Mutating a nanobody against lactoylglutathione lyase

The starting design is a 119-residue nanobody modelled against a lactoylglutathione lyase from the Terrabacteria group. Its CDRs and part of its framework sit across a few of the target's strands, a loop and a helix.

Target sequence: MFTNIATVAIYVDRQEEAQEFWTKKVGFKTIREDQMNPHQFWIEVAPSLESKTRLLIYSREMMLEDNPDAICHPSIVFDCEQIDGLRQKLKDNGVSVGPVQNMHYGKFFELQDNEGNSYLVREQK

Starting nanobody: QVQLVESGGGLVQAGGTLKLSCAASGSISNIYIMAWYRQAPGKQRELVASISNKDKADYADSVKGRFTISKDNAENTLYLRMNSLKPEDTAVYYCKAFQIIGLTPDTYWGQGTQVTVSS

Modelled complex:
């Protein structure tokens, strides 16, 4: 019986800068940080310590060596509360955010990370 | 479960050579990286060298050119050959295995082996 999606990986050129973006600018927490070699880390971040799904900030360089065909940017939709307030907070922190789109199925906006990857954010009902 | 047992530590004079071993046993498939760490008295544990499952070795700047990490897949043993030893290399040396199964990491440590370099 499946119980959870454990991790979703994003592949980054600069792990430290990406971790800073997701924690300091977006407000996620570091869940796990383990050094794998002198220059590269295993880094998991999530909205809270209680989150069951983790965003894995993985080195693109390492994956190019191991399995380059796995490198892709996943389609991620984050749930949020109070989407207008969240968007403004992210914008104030310097995060690249699009306008809130108000569709019949709900509100959403797009954000970009520090390496230009895109994500969707939707308001949880 | 992975068990790691270090050996080969001891007392050696400055400029000397020592070879550490780390025997791995248990569920050792899917070990992604093995590494040597060290901890000198009063200092934080630091990574010394690592070797990936594709034999890529990486070294801390402080040991580069003097230490060599290697592994023997037939014996499931990790090695650290330490040349040109200095008193500042004195530490407990730890073996670490970083295992990844389906993007789920597990970390295992050995008990450590003491290396003392006398001047």
């Amino acid at each position: 019986m499946f119980t959870n999606i454990a991790t979703v990986a994003i592949y980054v050129d600069r792990q430290e800068e990406a971790q800073e973006f997701w924690t300091k600018k977006v407000g996620f927490k570091t869940i796990r940080e383990d050094q794998m070699n002198p220059h590269q880390f295993w880094i998991e971040v999530a909205p809270s310590l209680e989150s069951k799904t983790r965003l894995l900030i993985y080195s693109r360089e390492m994956m190019l060596e191991d399995n380059p065909d796995a490198i892709c940017h996943p389609s991620i939709v984050f749930d949020c509360e109070q989407i207008d307030g969240l968007r403004q907070k992210l914008k104030d922190n310097g995060v690249s955010v699009g306008p809130v789109q108000n569709m019949h199925y709900g509100k959403f906006f797009e954000l970009q990370d520090n390496e230009g990857n895109s994500y969707l954010v939707r308001e949880q009902k | 479960q992975v068990q790691l047992v270090e050996s080969g530590g001891g007392l050696v004079q400055a400029g000397g050579t020592l070879k550490l071993s780390c025997a791995a046993s248990g569920s050792i498939s899917n070990i992604y990286i093995m590494a040597w760490y060290r901890q000198a008295p009063g200092k934080q544990r630091e990574l010394v060298a690592s070797i990936s499952n594709k034999d890529k070795a990486d070294y801390a700047d402080s040991v580069k050119g003097r230490f060599t990490i290697s592994k023997d897949n037939a014996e499931n043993t990790l090695y650290l050959r330490m040349n040109s030893l200095k008193p500042e290399d004195t530490a407990v040396y730890y073996c670490k295995a970083f295992q990844i199964i389906g993007l789920t990491p597990d970390t295992y440590w050995g008990q450590g082996t003491q290396v003392t370099v006398s001047s």

Numbering runs sequentially along each chain, not by an antibody scheme. The nanobody's CDR3 lies over the target's Arg32, Asp34, Met36 and Trp42, while CDR1 reaches the target's Met36, Tyr58, Met62 and Asp66. CDR2 and the framework cover the target's Gln35 to Pro38, and CDR2 also meets the helix at Glu65 and Asp66. Every structure here, and every gain, loss or tie in binding, is a computational estimate rather than a measurement.

The first variant takes Ser50 to Arg in CDR2, where the serine rests against the target's Asn37. What this produces is far weaker predicted binding than the starting baseline. No reliable pose emerges, so I can only infer that arginine is too long to fit beside that stretch of the target.

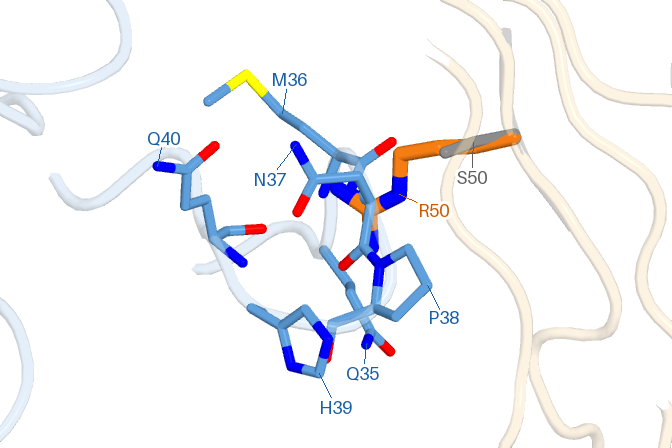
Ser50 to Arg, overlaid on the earlier pose near the target's Gln35 to Gln40, with the old side chain gray, the new one orange and target residues blue. In every panel, a dashed line is a polar contact in that particular model; the text follows the consensus of the predictions, so the two can differ.

Next come Tyr32 to Lys in CDR1 and Thr107 to Ile in CDR3. The tyrosine touches the target's Met36, Met62 and Asp66 and hydrogen bonds to its Tyr58 and Asp66; the threonine hydrogen bonds to the target's Arg32. Swapping in both is predicted to make a stronger binder, and this becomes the baseline. Lys32 stays against Met62 and forms a salt bridge with Asp66, while Ile107 leans on the target's Asp34. A positive charge plausibly suits the acidic helix, though neither mutation is tested alone.

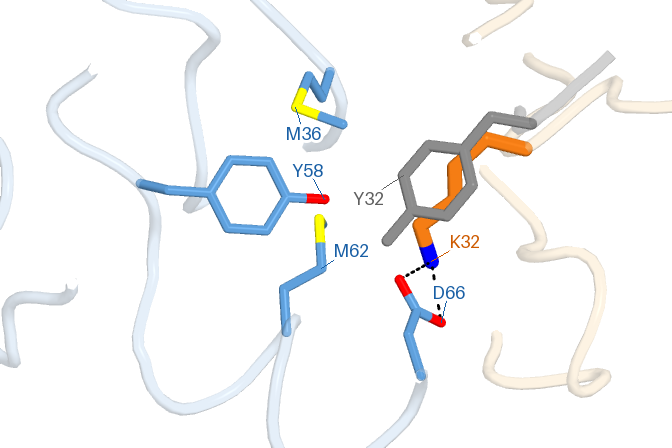
Tyr32 to Lys, with the target's Met36, Tyr58, Met62 and Asp66.

Pro105 to Leu changes a CDR3 residue lying on the target's Arg32 and Trp42. Predicted affinity goes up, so Leu105 joins the baseline. It keeps those contacts, adds the target's Asp34 and makes a backbone hydrogen bond to Arg32. Replacing proline probably lets the loop settle differently: the binder's Phe98 now reaches the target's Gln35, and Leu103 its Tyr58. That apparently outweighs losses elsewhere, including the salt bridge from the binder's Lys56 to Glu65.

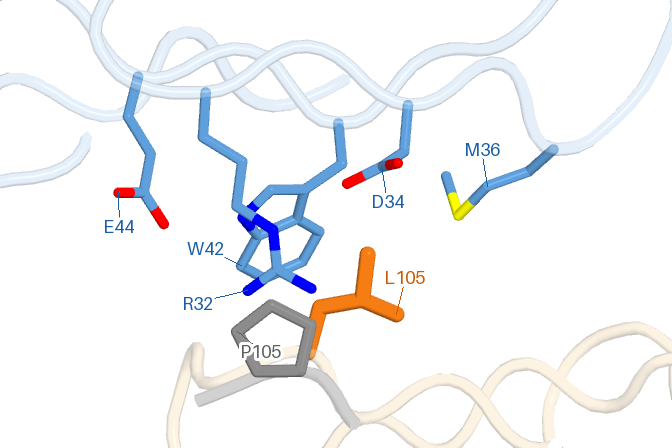
Pro105 to Leu, with the target's Arg32, Asp34, Met36, Trp42 and Glu44.

Lys54 to Tyr is paired with Lys96 to His. In the baseline, Lys54 lies against the target's Glu65 and Lys96 only grazes its Gln35. The pair reduces modelled binding and is dropped. Tyr54 hydrogen bonds to the target's Asp66 and Glu65 backbone, but His96 holds no lasting contact and Phe98 leaves Gln35. Removing positive charges from an acidic surface may cost more than the hydrogen bonds return.

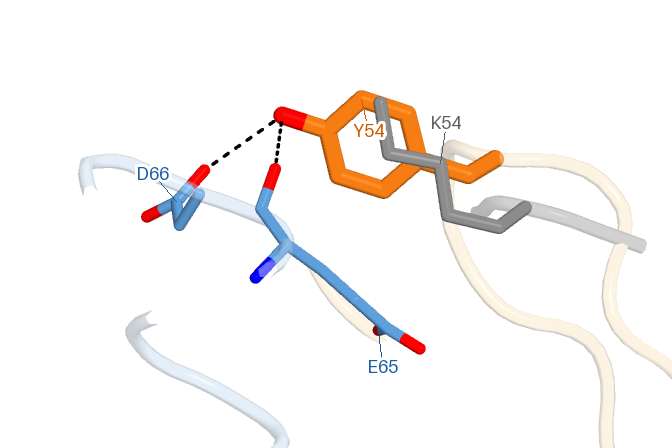
Lys54 to Tyr, with the target's Glu65 and Asp66.

Another variant combines Ser50 to Phe with Leu103 to Val. The serine now just brushes the target's Met36 to Pro38, and the leucine sits on its Leu56 and Tyr58. The result is much weaker predicted binding. Phe50 presses on Asn37 and Pro38 while the binder's Asp58 loses Pro38, and the shorter Val103 no longer reaches Tyr58. Crowding at 50 would fit the arginine result, but lost packing at 103 could matter too.

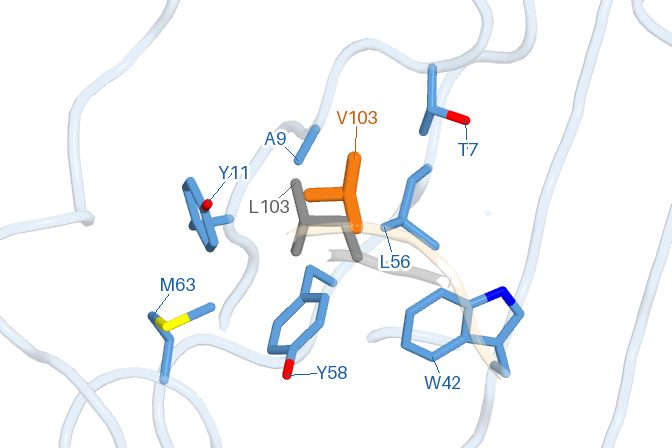
Leu103 to Val, with nearby target residues including Trp42, Leu56 and Tyr58.

Then there is Ser52 to Thr with Leu105 to His. Ser52 has no stable contact, whereas Leu105 covers the target's Arg32, Asp34 and Trp42. These swaps are expected to leave a weaker binder. Thr52 stays uninvolved; His105 hydrogen bonds to Asp34 and Trp42 but lacks the backbone bond to Arg32. Phe98 and Leu103 also give up the contacts they gained with Leu105, suggesting that leucine seats the loop better.

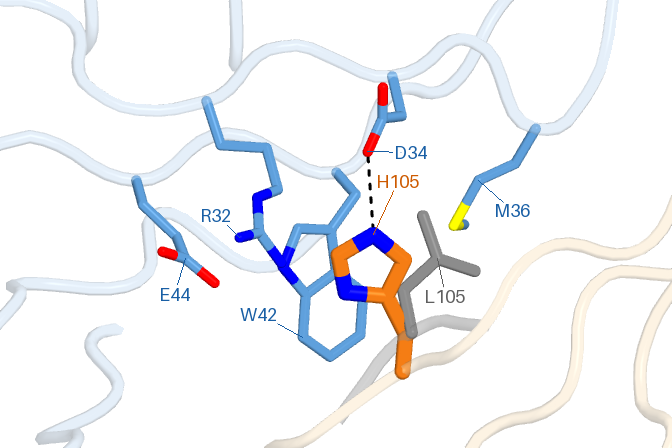
Leu105 to His, with the target's Arg32, Asp34, Met36, Trp42 and Glu44.

Phe98 to Glu and Leu105 to Asp replace CDR3 residues that cover, respectively, the target's Gln35 and Met36 and its Arg32, Asp34 and Trp42. Predicted affinity falls sharply. Asp105 does form a salt bridge with Arg32, but both new carboxylates sit near the target's Asp34. Charge repulsion and lost hydrophobic surface are the likely costs.

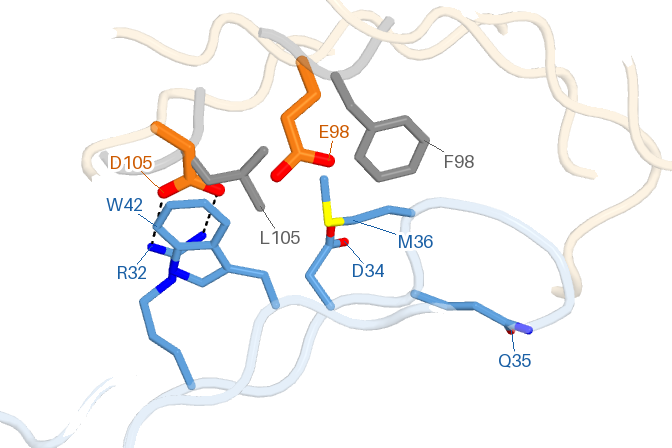
Phe98 to Glu and Leu105 to Asp, with the target's Arg32, Asp34, Gln35, Met36 and Trp42.

Phe98 to Val, on its own, changes that same ring over the target's Gln35 and Met36. It greatly reduces modelled binding relative to the baseline. Val98 touches only Met36, and a short, beta-branched side chain may fill this space poorly.

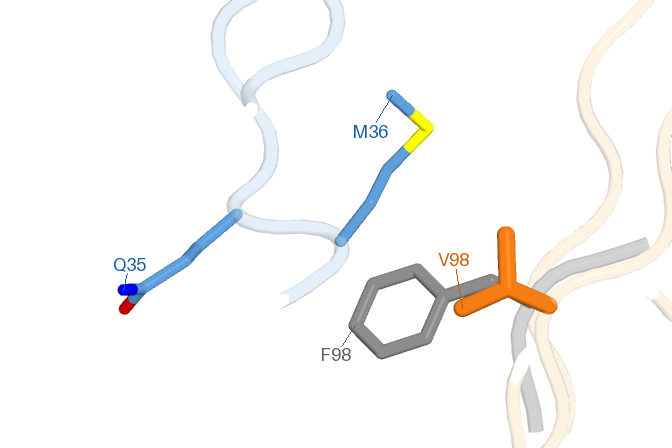
Phe98 to Val, with the target's Gln35 and Met36.

Ile33 to Leu comes with Lys56 to Phe. The isoleucine rests on the target's Met36, and the lysine skims its Glu61. Together they produce far weaker predicted binding. Leu33 keeps Met36 and adds the target's Asn37, while Phe56 hardly meets Glu65. The contacts don't explain so large a drop, though another positive charge has gone from beside the acidic helix.

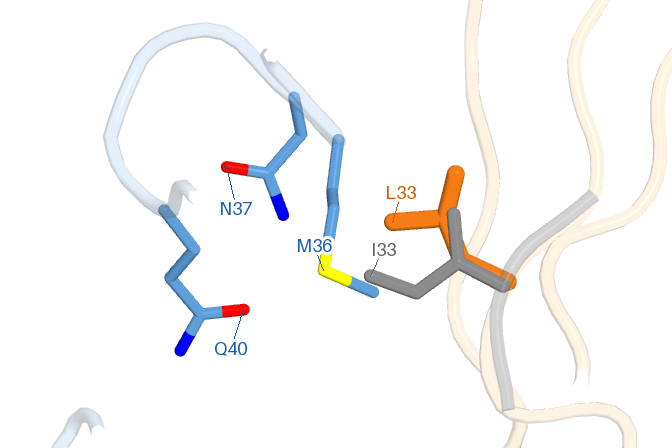
Ile33 to Leu, with the target's Met36, Asn37 and Gln40.

Phe98 to Leu again replaces the ring on the target's Gln35 and Met36. This swap is predicted to leave about as good a binder, and the baseline keeps Phe98. Like valine, Leu98 touches only Met36, so losing Gln35 cannot by itself explain the valine result. Leucine's extra length and bulk probably make the difference.

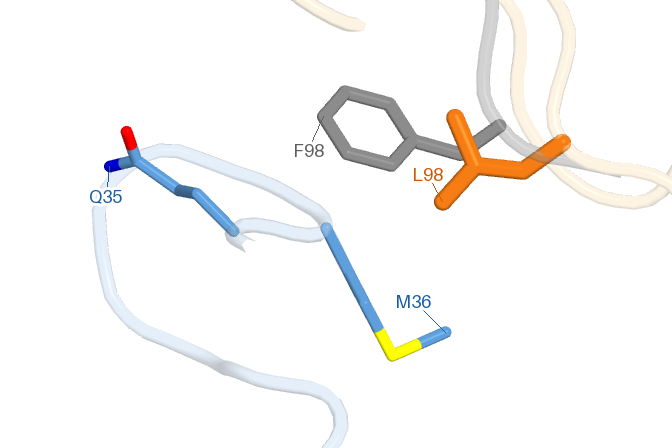
Phe98 to Leu, with the target's Gln35 and Met36.

Lys96 to Tyr alters a CDR3 residue in only light contact with the target's Gln35. Predicted affinity drops steeply, and the variant has no dependable pose. The ring may not fit, or the charge may matter near the target's Asp34. Either way, a sparse contact does not mean a position is free to change.

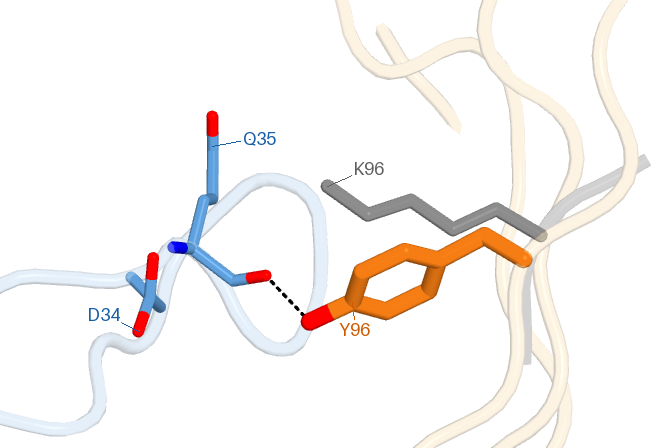
Lys96 to Tyr, with the target's Asp34 and Gln35.

The following variant takes Ser50 to Ala, Ile100 to Phe and Ile107 back to Thr. Beforehand, Ser50 brushes the target's Met36 to Pro38, Ile100 touches its Trp42 and Ile107 its Asp34. The combination improves modelled binding and becomes the baseline. Phe100 spreads across the target's Met36, Trp42, Tyr58 and Met62, Ala50 fits against Asn37, and Thr107 makes only slight contact. The binder's Lys56 also regains its salt bridge to Glu65. An aromatic ring filling that hydrophobic patch is an attractive explanation, but no variant isolates it.

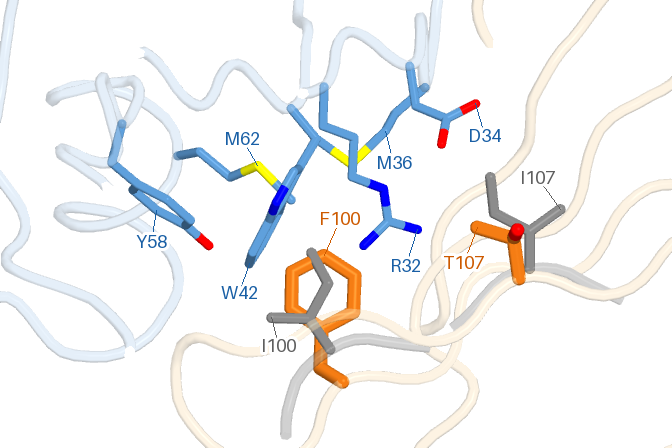
Ile100 to Phe and Ile107 to Thr, with the target's Arg32, Asp34, Met36, Trp42, Tyr58 and Met62.

Now take the binder's Lys56 to Asn, Asp58 to Tyr and Lys96 to Tyr. In this baseline, Lys56 forms salt bridges with the target's Glu61 and Glu65, Asp58 rests on its Pro38, and Lys96 pairs with its Asp34. Predicted binding comes out far weaker, with no trustworthy pose. Lost salt bridges are a plausible cause, but Tyr96 alone was already very costly, so this says little about the other two.

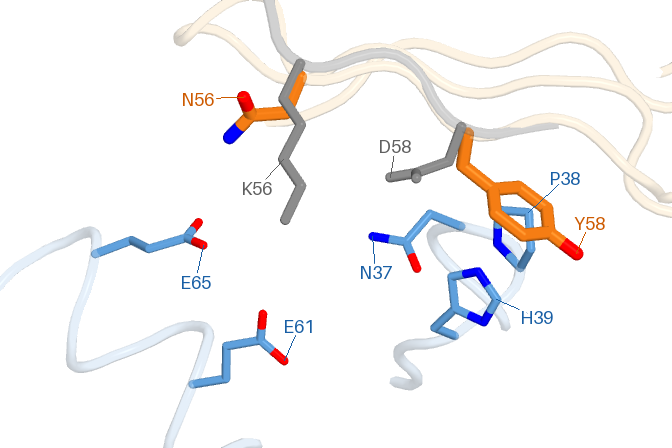
Lys56 to Asn and Asp58 to Tyr, overlaid on the earlier pose with the target's Asn37, Pro38, His39, Glu61 and Glu65.

Another combination is Lys32 to Asn, Lys96 to Phe and Leu103 to Phe. The lysines pair with the target's Asp66 and Asp34 respectively, and Leu103 lies on its Leu56 and Tyr58. These swaps are expected to make a much weaker binder, again without a settled pose. The blame can't be divided, although every ring tried at 96 has come with a loss.

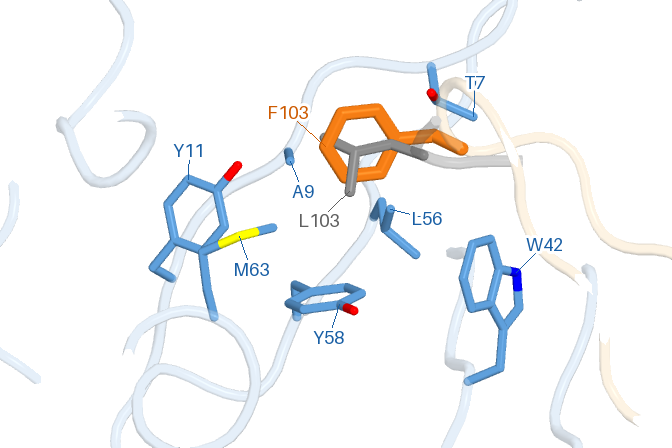
Leu103 to Phe, with nearby target residues including Tyr11, Leu56 and Tyr58.

Tyr59 to Trp is tried with Phe98 to Met. The CDR2 tyrosine grazes the target's Pro38, and Phe98 covers its Gln35 and Met36. Predicted affinity goes down. Trp59 remains peripheral and Met98 adds contact with the target's Asp34, but Phe100 loses the target's Met62. A small shift of CDR3 could be responsible, though either mutation might cause it.

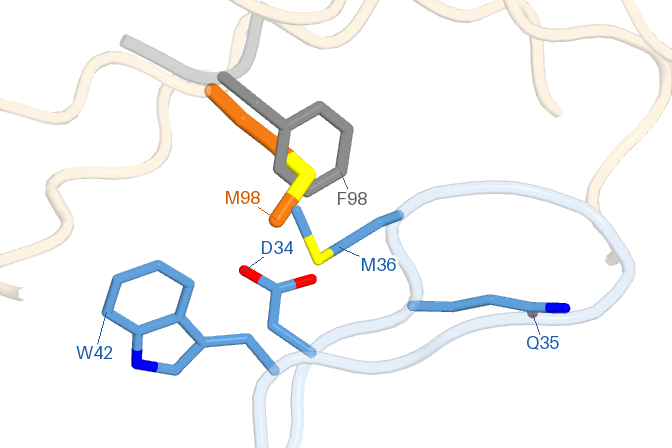
Phe98 to Met, with the target's Asp34, Gln35, Met36 and Trp42.

The best design overall carries Tyr32 to Lys, Ser50 to Ala, Ile100 to Phe and Pro105 to Leu, with Thr107 restored. It is predicted to bind far better than the start, and its interface is modelled with confidence.

Final nanobody: QVQLVESGGGLVQAGGTLKLSCAASGSISNIKIMAWYRQAPGKQRELVAAISNKDKADYADSVKGRFTISKDNAENTLYLRMNSLKPEDTAVYYCKAFQFIGLTLDTYWGQGTQVTVSS

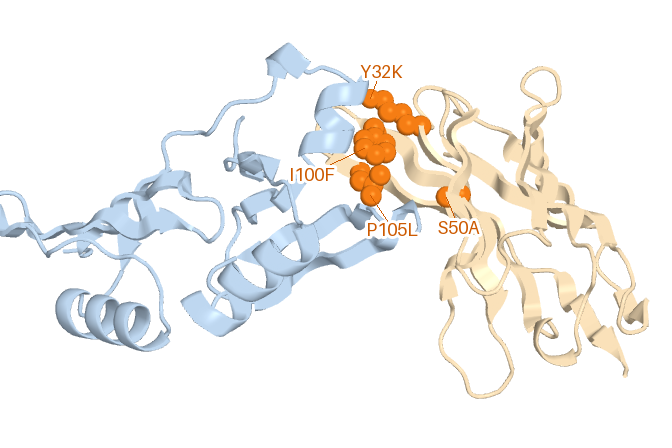
The final complex, with the target pale blue, the binder pale orange and side chains that differ from the start as orange spheres.

For this target, the predictions favor a hydrophobic CDR3 flanked by positive charges. That means Phe or Leu at 98 over the target's Met36, Phe100 in its Met36, Trp42, Tyr58 and Met62 patch, Leu103 on its Leu56 and Tyr58, and Leu105 on its Arg32 and Trp42. The binder's lysines face the acidic residues: 32 toward Asp66, 54 and 56 toward the helix around Glu65, and 96 toward Asp34. The binder's Ile33, Tyr37 and Leu47 help hold the target's Gln35 to Pro38, where position 50 appears to need a small side chain. The predictions disfavor bulk at 50, rings at 96, valine at 98 and acidic side chains near the target's Asp34, bearing in mind that many of these preferences rest on mutations made together.